The starting design is an antibody Fv directed at a putative redox-active disulfide protein 2 from Bacteroidales. Its heavy chain covers a target helix and the loop after it, while its light chain lies across a neighboring strand and reaches a second helix.

Target: MNIMVIGAGCSACSLLYNNTVMAAQELGIDTEIVFEHDISKGLAYEVLQLPALIINDKVAAYGKDLSVDKVKKILEEYV

Starting design: VH: EVQLQQSGAELVKPGASVKLSCTASGFTSTYALFHWVKQRPEQGLEWIGRIYLYDGKTKYDPKFQGKATITADTSSNSAYLQLSSLTSEDTAVYYCSRNDLIDPGWYWGQGTLVTVSA VL: DIQMTQSPSSLSASLGGKVTITCKASQDIRNFIAWYQHKPGKGPRLLIHYLDSLQPGIPSRFSGSGSGRDYSFSISNLEPEDIATYYCLQDYGIFTFGGGTKLEIK

The two are predicted to dock like this:
């Protein structure tokens, strides 16, 4: 499992990254969460808007309204 | 804020081609995407495809492969839809829309009516 | 192609009331759903993206919910300006729209 957050360095982007770290910790996932700042890489994943959560090289979720609980539910589908 | 202006209505003959345009004003970004959507009379919406302004890379619904060609011009902040080998099935209103990786806005043009008539 | 089955096709409701429109996807779309408002003579207007995220300037009386294949869109406190056709859109794969729901207010 690889996990990445792509964002342009805005507060919503940092929040998704932090929420993803917290969600992974609560689930016991040891994978390093990559915080990717090169937004041109979002084009390669066909992201429509940032911030975006990428799991196993595919967009799993996007947008500013991803709480720790929402991210946990998403991550649980890959455990 | 972005505003989209589409080219005017077209009356064309079967077998011809037509090229529609969509120009964005306001915020400019190389991370923009332009989409084209078809609406036949009294029917719903069909997504045709999109283009990334950054690298010109396109994606199409397979139903429109060979029918539609989407291009863009970064210098004029514009996208184009070319429809080839026109038939009566191509009579529709065609909408452009624009979103961006950075700006949360998603904007739509006013639509362009294309009428294919003998 | 992911097919979106939208119901009902038309709907009549009273001012101040609440309506709910549903879309069923032919496969799991993992909350990759948006909701559009379309009025005659105008382009569509995005209301909600990624399940329940409101676009800037869209009032909270519009809401989205669901999971898997089954999704709902609701408008509460109906106003005359809400007269329109509403569409769901899935963006999990090649974009496809639902068939639309015409909303009339009595």
């Amino acid at each position: 499992m690889n996990i990445m957050v792509i964002g342009a360095g805005c507060s919503a982007c940092s929040l998704l990254y932090n929420n993803t770290v917290m969600a992974a910790q609560e689930l016991g996932i040891d994978t390093e969460i990559v915080f990717e700042h090169d937004i041109s890489k979002g084009l390669a994943y066909e992201v429509l808007q940032l911030p975006a959560l990428i799991i196993n090289d595919k967009v799993a979720a996007y947008g500013k309204d991803l709480s720790v609980d929402k991210v946990k539910k998403i991550l649980e589908e890959y455990v | 804020e972005v505003q989209l202006q589409q080219s005017g209505a077209e009356l064309v003959k079967p077998g011809a081609s037509v090229k529609l345009s969509c120009t964005a004003s306001g915020f400019t970004s190389t991370y923009a995407l332009f989409h084209w959507v078809k609406q036949r009379p009294e029917q719903g919406l069909e997504w045709i495809g999109r283009i990334y302004l950054y690298d010109g890379k396109t994606k199409y619904d397979p139903k429109f492969q060979g029918k539609a060609t989407i291009t863009a011009d970064t210098s004029s902040n514009s996208a184009y839809l070319q429809l080839s080998s026109l038939t009566s099935e191509d009579t529709a209103v065609y909408y452009c829309s624009r979103n961006d990786l950075i700006d949360p806005g998603w904007y739509w043009g006013q639509g362009t009516l294309v009428t294919v008539s003998a | 192609d992911i097919q979106m089955t939208q119901s009902p096709s038309s709907l009549s409701a009273s001012l101040g009331g609440k309506v709910t429109i549903t879309c069923k996807a032919s496969q799991d779309i993992r909350n990759f759903i948006a909701w559009y408002q379309h009025k005659p003579g105008k382009g569509p207007r995005l209301l909600i993206h990624y399940l329940d995220s409101l676009q800037p300037g869209i009032p909270s009386r519009f809401s989205g919910s669901g999971s898997g294949r089954d999704y709902s869109f609701s408008i509460s406190n109906l106003e005359p300006e809400d007269i329109a056709t509403y569409y769901c859109l899935q963006d999990y794969g090649i974009f496809t729209f639902g068939g639309g729901t015409k909303l009339e207010i009595k």

Nothing here has been made or tested, so all structures and binding effects are computed. Residues are numbered sequentially along each chain, not by an antibody scheme.

The first trial combines heavy-chain Y31→L with light-chain R30→S, D91→E and G93→N. Y31 rests on target I39 and S40, R30 engages target E77 and Y78, D91 touches target L48 and hydrogen-bonds to Y62, and G93 has no steady contact. Predicted affinity is severely compromised. L31 keeps only I39, S30 loses both partners, and E91 loses the hydrogen bond. Losing the R30 salt bridge probably contributes.

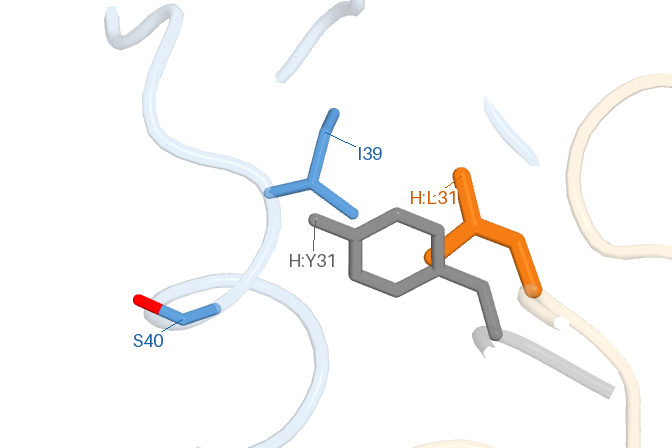
Heavy-chain Y31→L beside target I39 and S40, with the old side chain gray, the new one orange and target residues blue. Each close-up shows one of several predicted models, with close polar atoms joined by dashes; the text goes by what most predictions agree on, which may be fewer bonds.

The second trial makes heavy-chain K59→H and L101→M. K59 forms a salt bridge with target E46, and L101 nestles among target L43, V47, L48 and L50. In the model, this mutant looks like a step backward. Histidine, shorter and mostly uncharged, only grazes E46, and methionine misses L48. Either loss could be responsible.

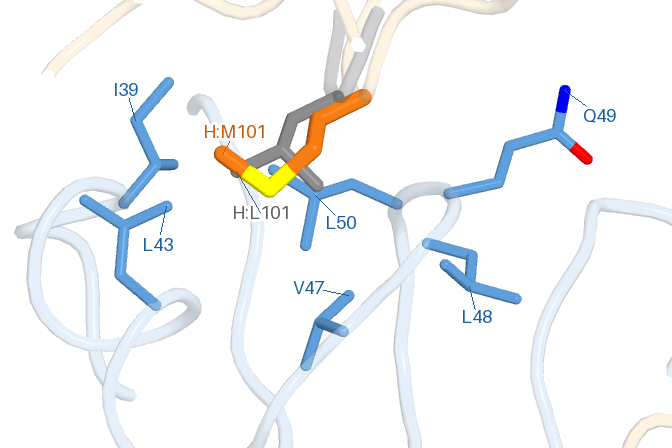
Heavy-chain L101→M among target I39, L43 and V47 through L50.

Next come heavy-chain Y31→F, L33→I and D103→P, with light-chain F32→I. Besides Y31, only F32 makes substantial contact, covering target V59, A60 and Y62. The variant is predicted to engage the target far less strongly than the current lead. F31 keeps its contacts, but I32 merely brushes the strand, which may need a broad ring to cover it.

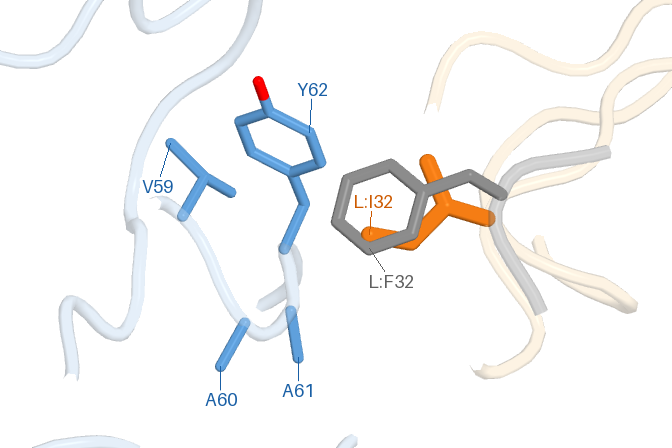
Light-chain F32→I beside target V59 through Y62.

The fourth trial pairs heavy-chain P104→L with light-chain Y50→D. The P104 backbone hydrogen-bonds to target Q49, and Y50 lies against target A61, Y62 and L66. Computed affinity falls sharply. The model cannot place this variant reliably, so its contacts are unknown, but a carboxylate would plausibly suit that nonpolar patch poorly.

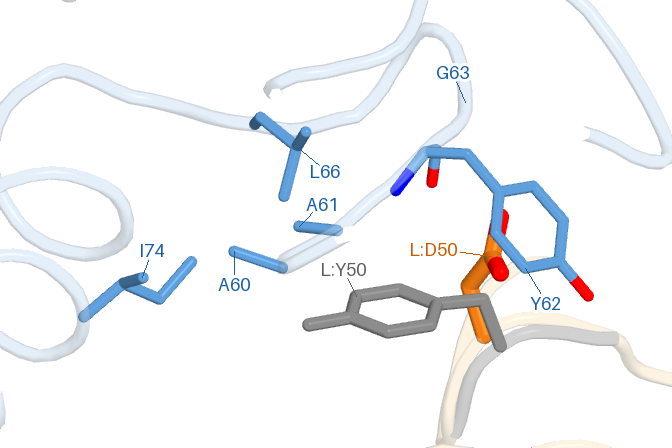
Light-chain Y50→D, laid onto the earlier design's pose, near target A61, Y62 and L66.

The fifth trial makes heavy-chain Y52→R and light-chain H49→Y. Y52 touches target L43 and hydrogen-bonds to the V47 backbone, while the framework residue H49 touches target Y62. The prediction looks like an improvement, and this design becomes the current lead. R52 hydrogen-bonds to the backbone of target L43, and Y49 spans target Y62 and G63. The larger ring may cover more surface, though the two effects cannot be separated.

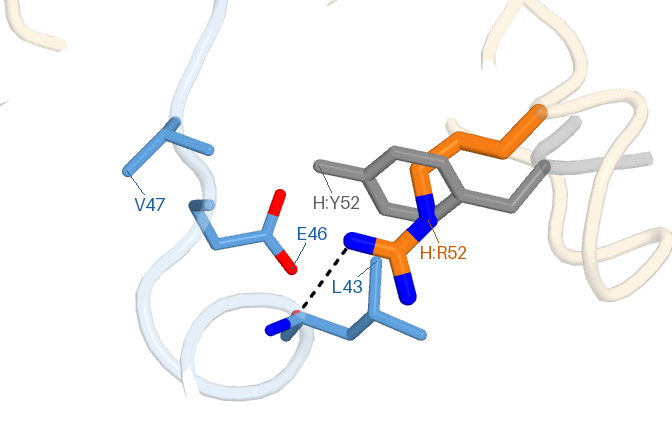
Heavy-chain Y52→R near target L43, E46 and V47.

Light-chain Y50→R and F95→P follow. Y50 now also hydrogen-bonds to the backbone of target A60, and F95 leans on target L48. This variant is expected to bind less strongly than the current lead. R50 keeps the hydrogen bond but leaves target Y62 and L66, and P95 loses L48. Reduced nonpolar burial is the likely cost.

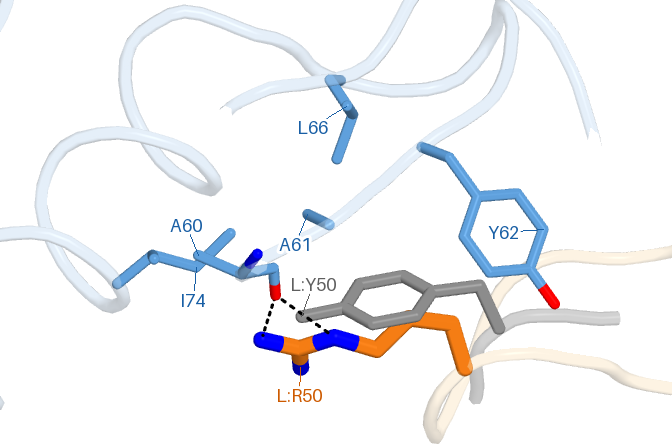
Light-chain Y50→R near target A60, A61, Y62 and L66.

The seventh trial combines heavy-chain Y31→T and K59→R with light-chain S53→L and D91→S. The old residues meet target I39, E46, D65 (faintly), and L48 with Y62, respectively. Predicted affinity is badly compromised. All four replacements make only glancing contact. Threonine and serine are probably too short, and arginine, despite its charge, does not reproduce the salt bridge.

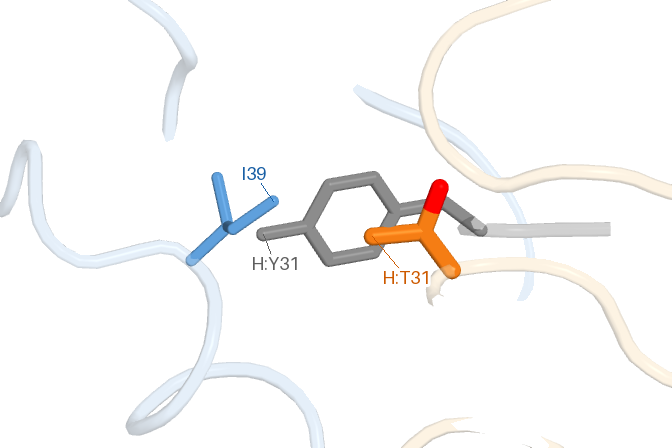
Heavy-chain Y31→T beside target I39.

The eighth trial makes heavy-chain L33→I and light-chain D91→Q. L33 has no steady contact, while D91 still meets target L48 and Y62. This mutant looks like a step forward in the model and becomes the current lead. I33 brushes target V47, and Q91 keeps L48 without the hydrogen bond. The contacts do not explain the gain, although a neutral amide may sit more comfortably beside leucine than an acid does.

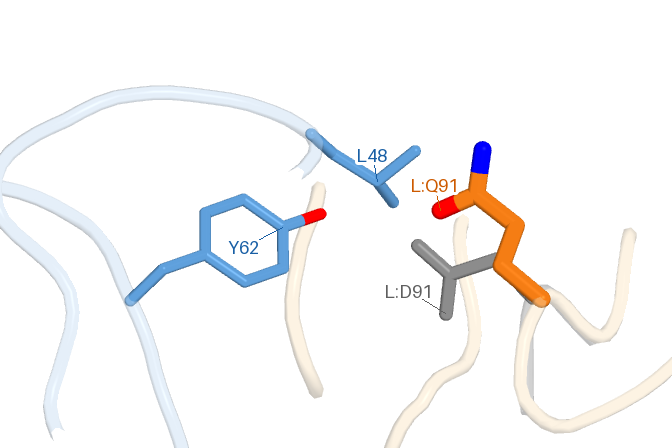
Light-chain D91→Q beside target L48 and Y62.

The ninth trial changes only the heavy chain: Y31→F, R50→F, Y54→I and P104→L. Y31 touches target I39, R50 forms a salt bridge with target E46, Y54 covers target S40 and L43, and P104 bonds to target Q49. The variant is predicted to hold the target less strongly than the current lead. F50 loses E46 and I54 loses S40. Heavy-chain K57 picks up E46 and L104 reaches target K64, apparently without making up the difference.

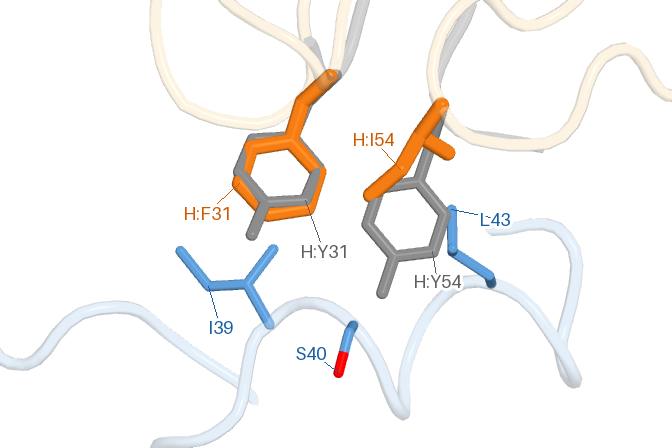
Heavy-chain Y31→F and Y54→I near target I39, S40 and L43.

The tenth trial pairs heavy-chain I102→R with light-chain Q91→S. I102 skims target I39 and L50, and Q91 rests against target L48. Computed affinity declines. R102 settles against I39, but S91 loses L48, and heavy-chain L101 and P104 lose their hydrogen bonds to the target loop. Serine again seems too short.

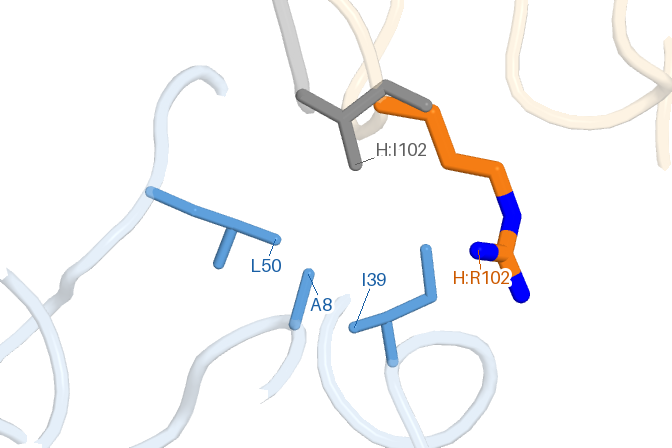
Heavy-chain I102→R near target A8, I39 and L50.

The eleventh trial combines light-chain Q91→S with heavy-chain I33→L, giving up the same L48 contact and a slight touch on target V47. The prediction looks like a long step backward. L33 only grazes target L48, and S91 again has no steady partner. As the mutation shared with the previous trial, serine is the stronger suspect.

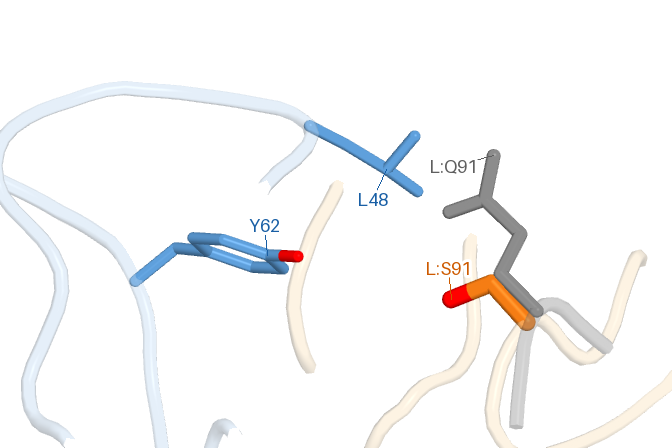
Light-chain Q91→S near target L48 and Y62.

Next are heavy-chain D103→F and P104→R, with light-chain Y50→T and D52→L. D103 and P104 adjoin target Q49, Y50 covers its nonpolar patch, and D52 forms a salt bridge with target K70. The variant is expected to bind far less strongly than the current lead. T50 retains only a trace of contact, F103 and L52 have no steady partners, and R104 sits near target K64. Lost burial, a lost salt bridge and charge repulsion may all contribute.

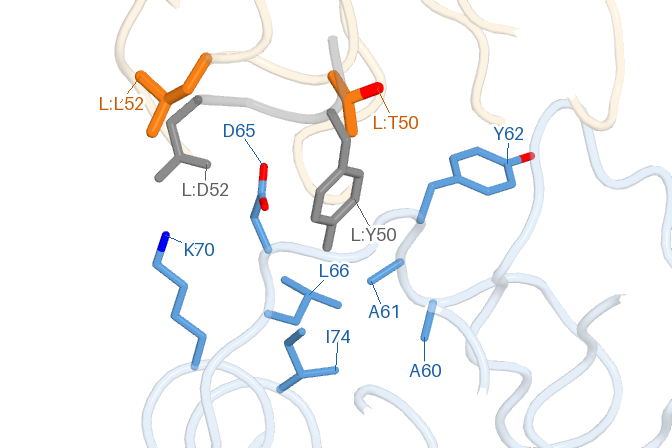
Light-chain Y50→T and D52→L near target A61, Y62, D65, L66 and K70.

The thirteenth trial makes heavy-chain I33→L, I102→R and P104→N, with light-chain Y92→W. Both isoleucines touch the target lightly, P104 bonds to target Q49, and Y92 has no steady contact. Predicted affinity improves, making this the current lead. N104 lies against target Q49 and L50 and hydrogen-bonds to the L50 backbone, a bond that heavy-chain L101 gives up. The other three make only slight contacts. Asparagine's amide suits exposed backbone and is a plausible, though unisolated, source of the gain.

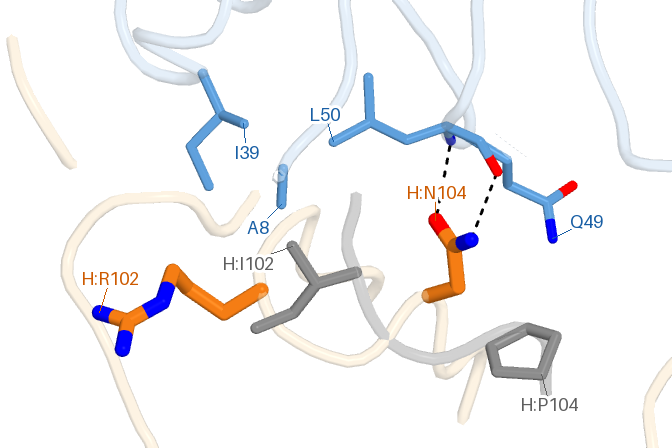
Heavy-chain P104→N and I102→R near target I39, Q49 and L50.

Light-chain R30→K and Y49→R follow. R30 pairs with target E77, and Y49 now spans target Q49, Y62 and G63. In the model, this mutant looks like a major setback. K30 preserves the salt bridge, while R49 hydrogen-bonds to target Q49 and the L48 backbone but abandons Y62 and G63. New polar bonds seem a poor trade for the ring's coverage.

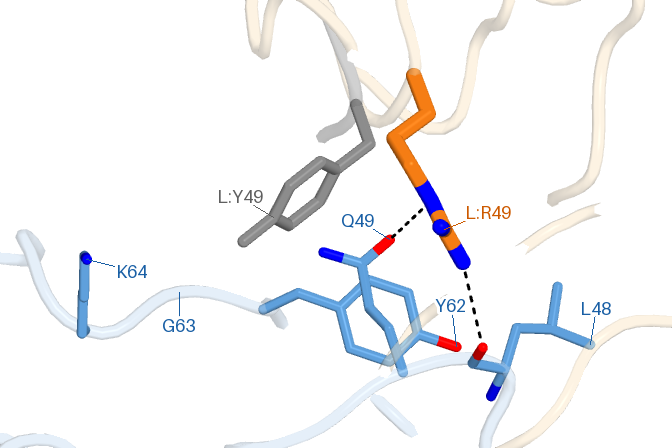
Light-chain Y49→R near target L48, Q49, Y62 and G63.

The fifteenth trial makes heavy-chain Y31→Q and light-chain D52→R. Y31 now covers target I39, S40 and L43, and D52 pairs with target K70. The variant is predicted to engage the target far less strongly than the current lead. Q31 keeps only S40, and R52 puts a positive charge beside K70, probably turning attraction into repulsion.

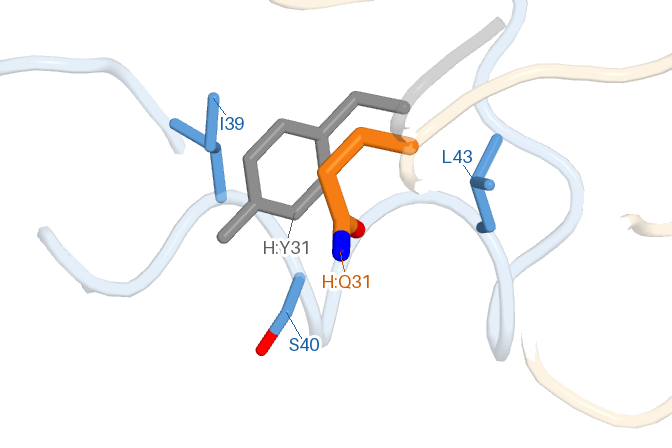
Heavy-chain Y31→Q near target I39, S40 and L43.

The best design is therefore that of the thirteenth trial, predicted to bind far better than the start, with a confidently modeled interface. It carries heavy-chain Y52→R, I102→R and P104→N, and light-chain H49→Y, D91→Q and Y92→W.

Final design: VH: EVQLQQSGAELVKPGASVKLSCTASGFTSTYALFHWVKQRPEQGLEWIGRIRLYDGKTKYDPKFQGKATITADTSSNSAYLQLSSLTSEDTAVYYCSRNDLRDNGWYWGQGTLVTVSA VL: DIQMTQSPSSLSASLGGKVTITCKASQDIRNFIAWYQHKPGKGPRLLIYYLDSLQPGIPSRFSGSGSGRDYSFSISNLEPEDIATYYCLQQWGIFTFGGGTKLEIK

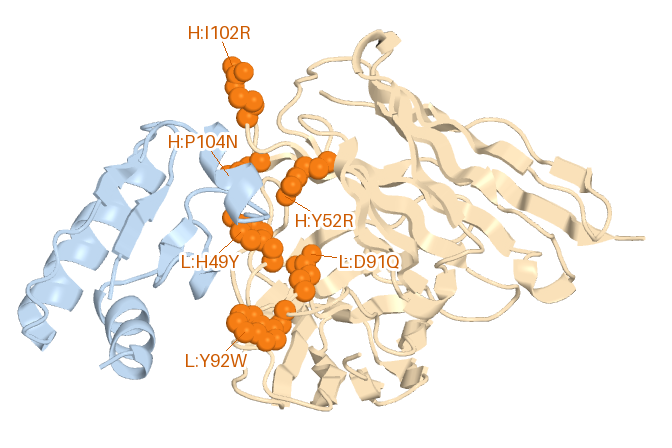
The final complex, with the target pale blue, the binder pale orange and side chains that differ from the start as orange spheres.

Since every trial changes several residues, preferences at single positions remain inferences. The predictions favor aromatic rings at light-chain 32, 49 and 50 over the target surface around Y62, and tyrosines at heavy-chain 31 and 54 against the helix bearing target I39 and L43. Along the target loop from V47 to L50, they favor leucine at heavy-chain 101, asparagine at heavy-chain 104, and glutamine and phenylalanine at light-chain 91 and 95. Heavy-chain R52 bonds to the backbone just before that loop.

Around these contacts, the predictions favor complementary charges: heavy-chain R50 and K59 for target E46, light-chain R30 for target E77, and light-chain D52 for target K70. They disfavor replacing the light-chain rings with small or charged side chains, shortening light-chain 91 to serine, and placing positive charges beside target K64 or K70.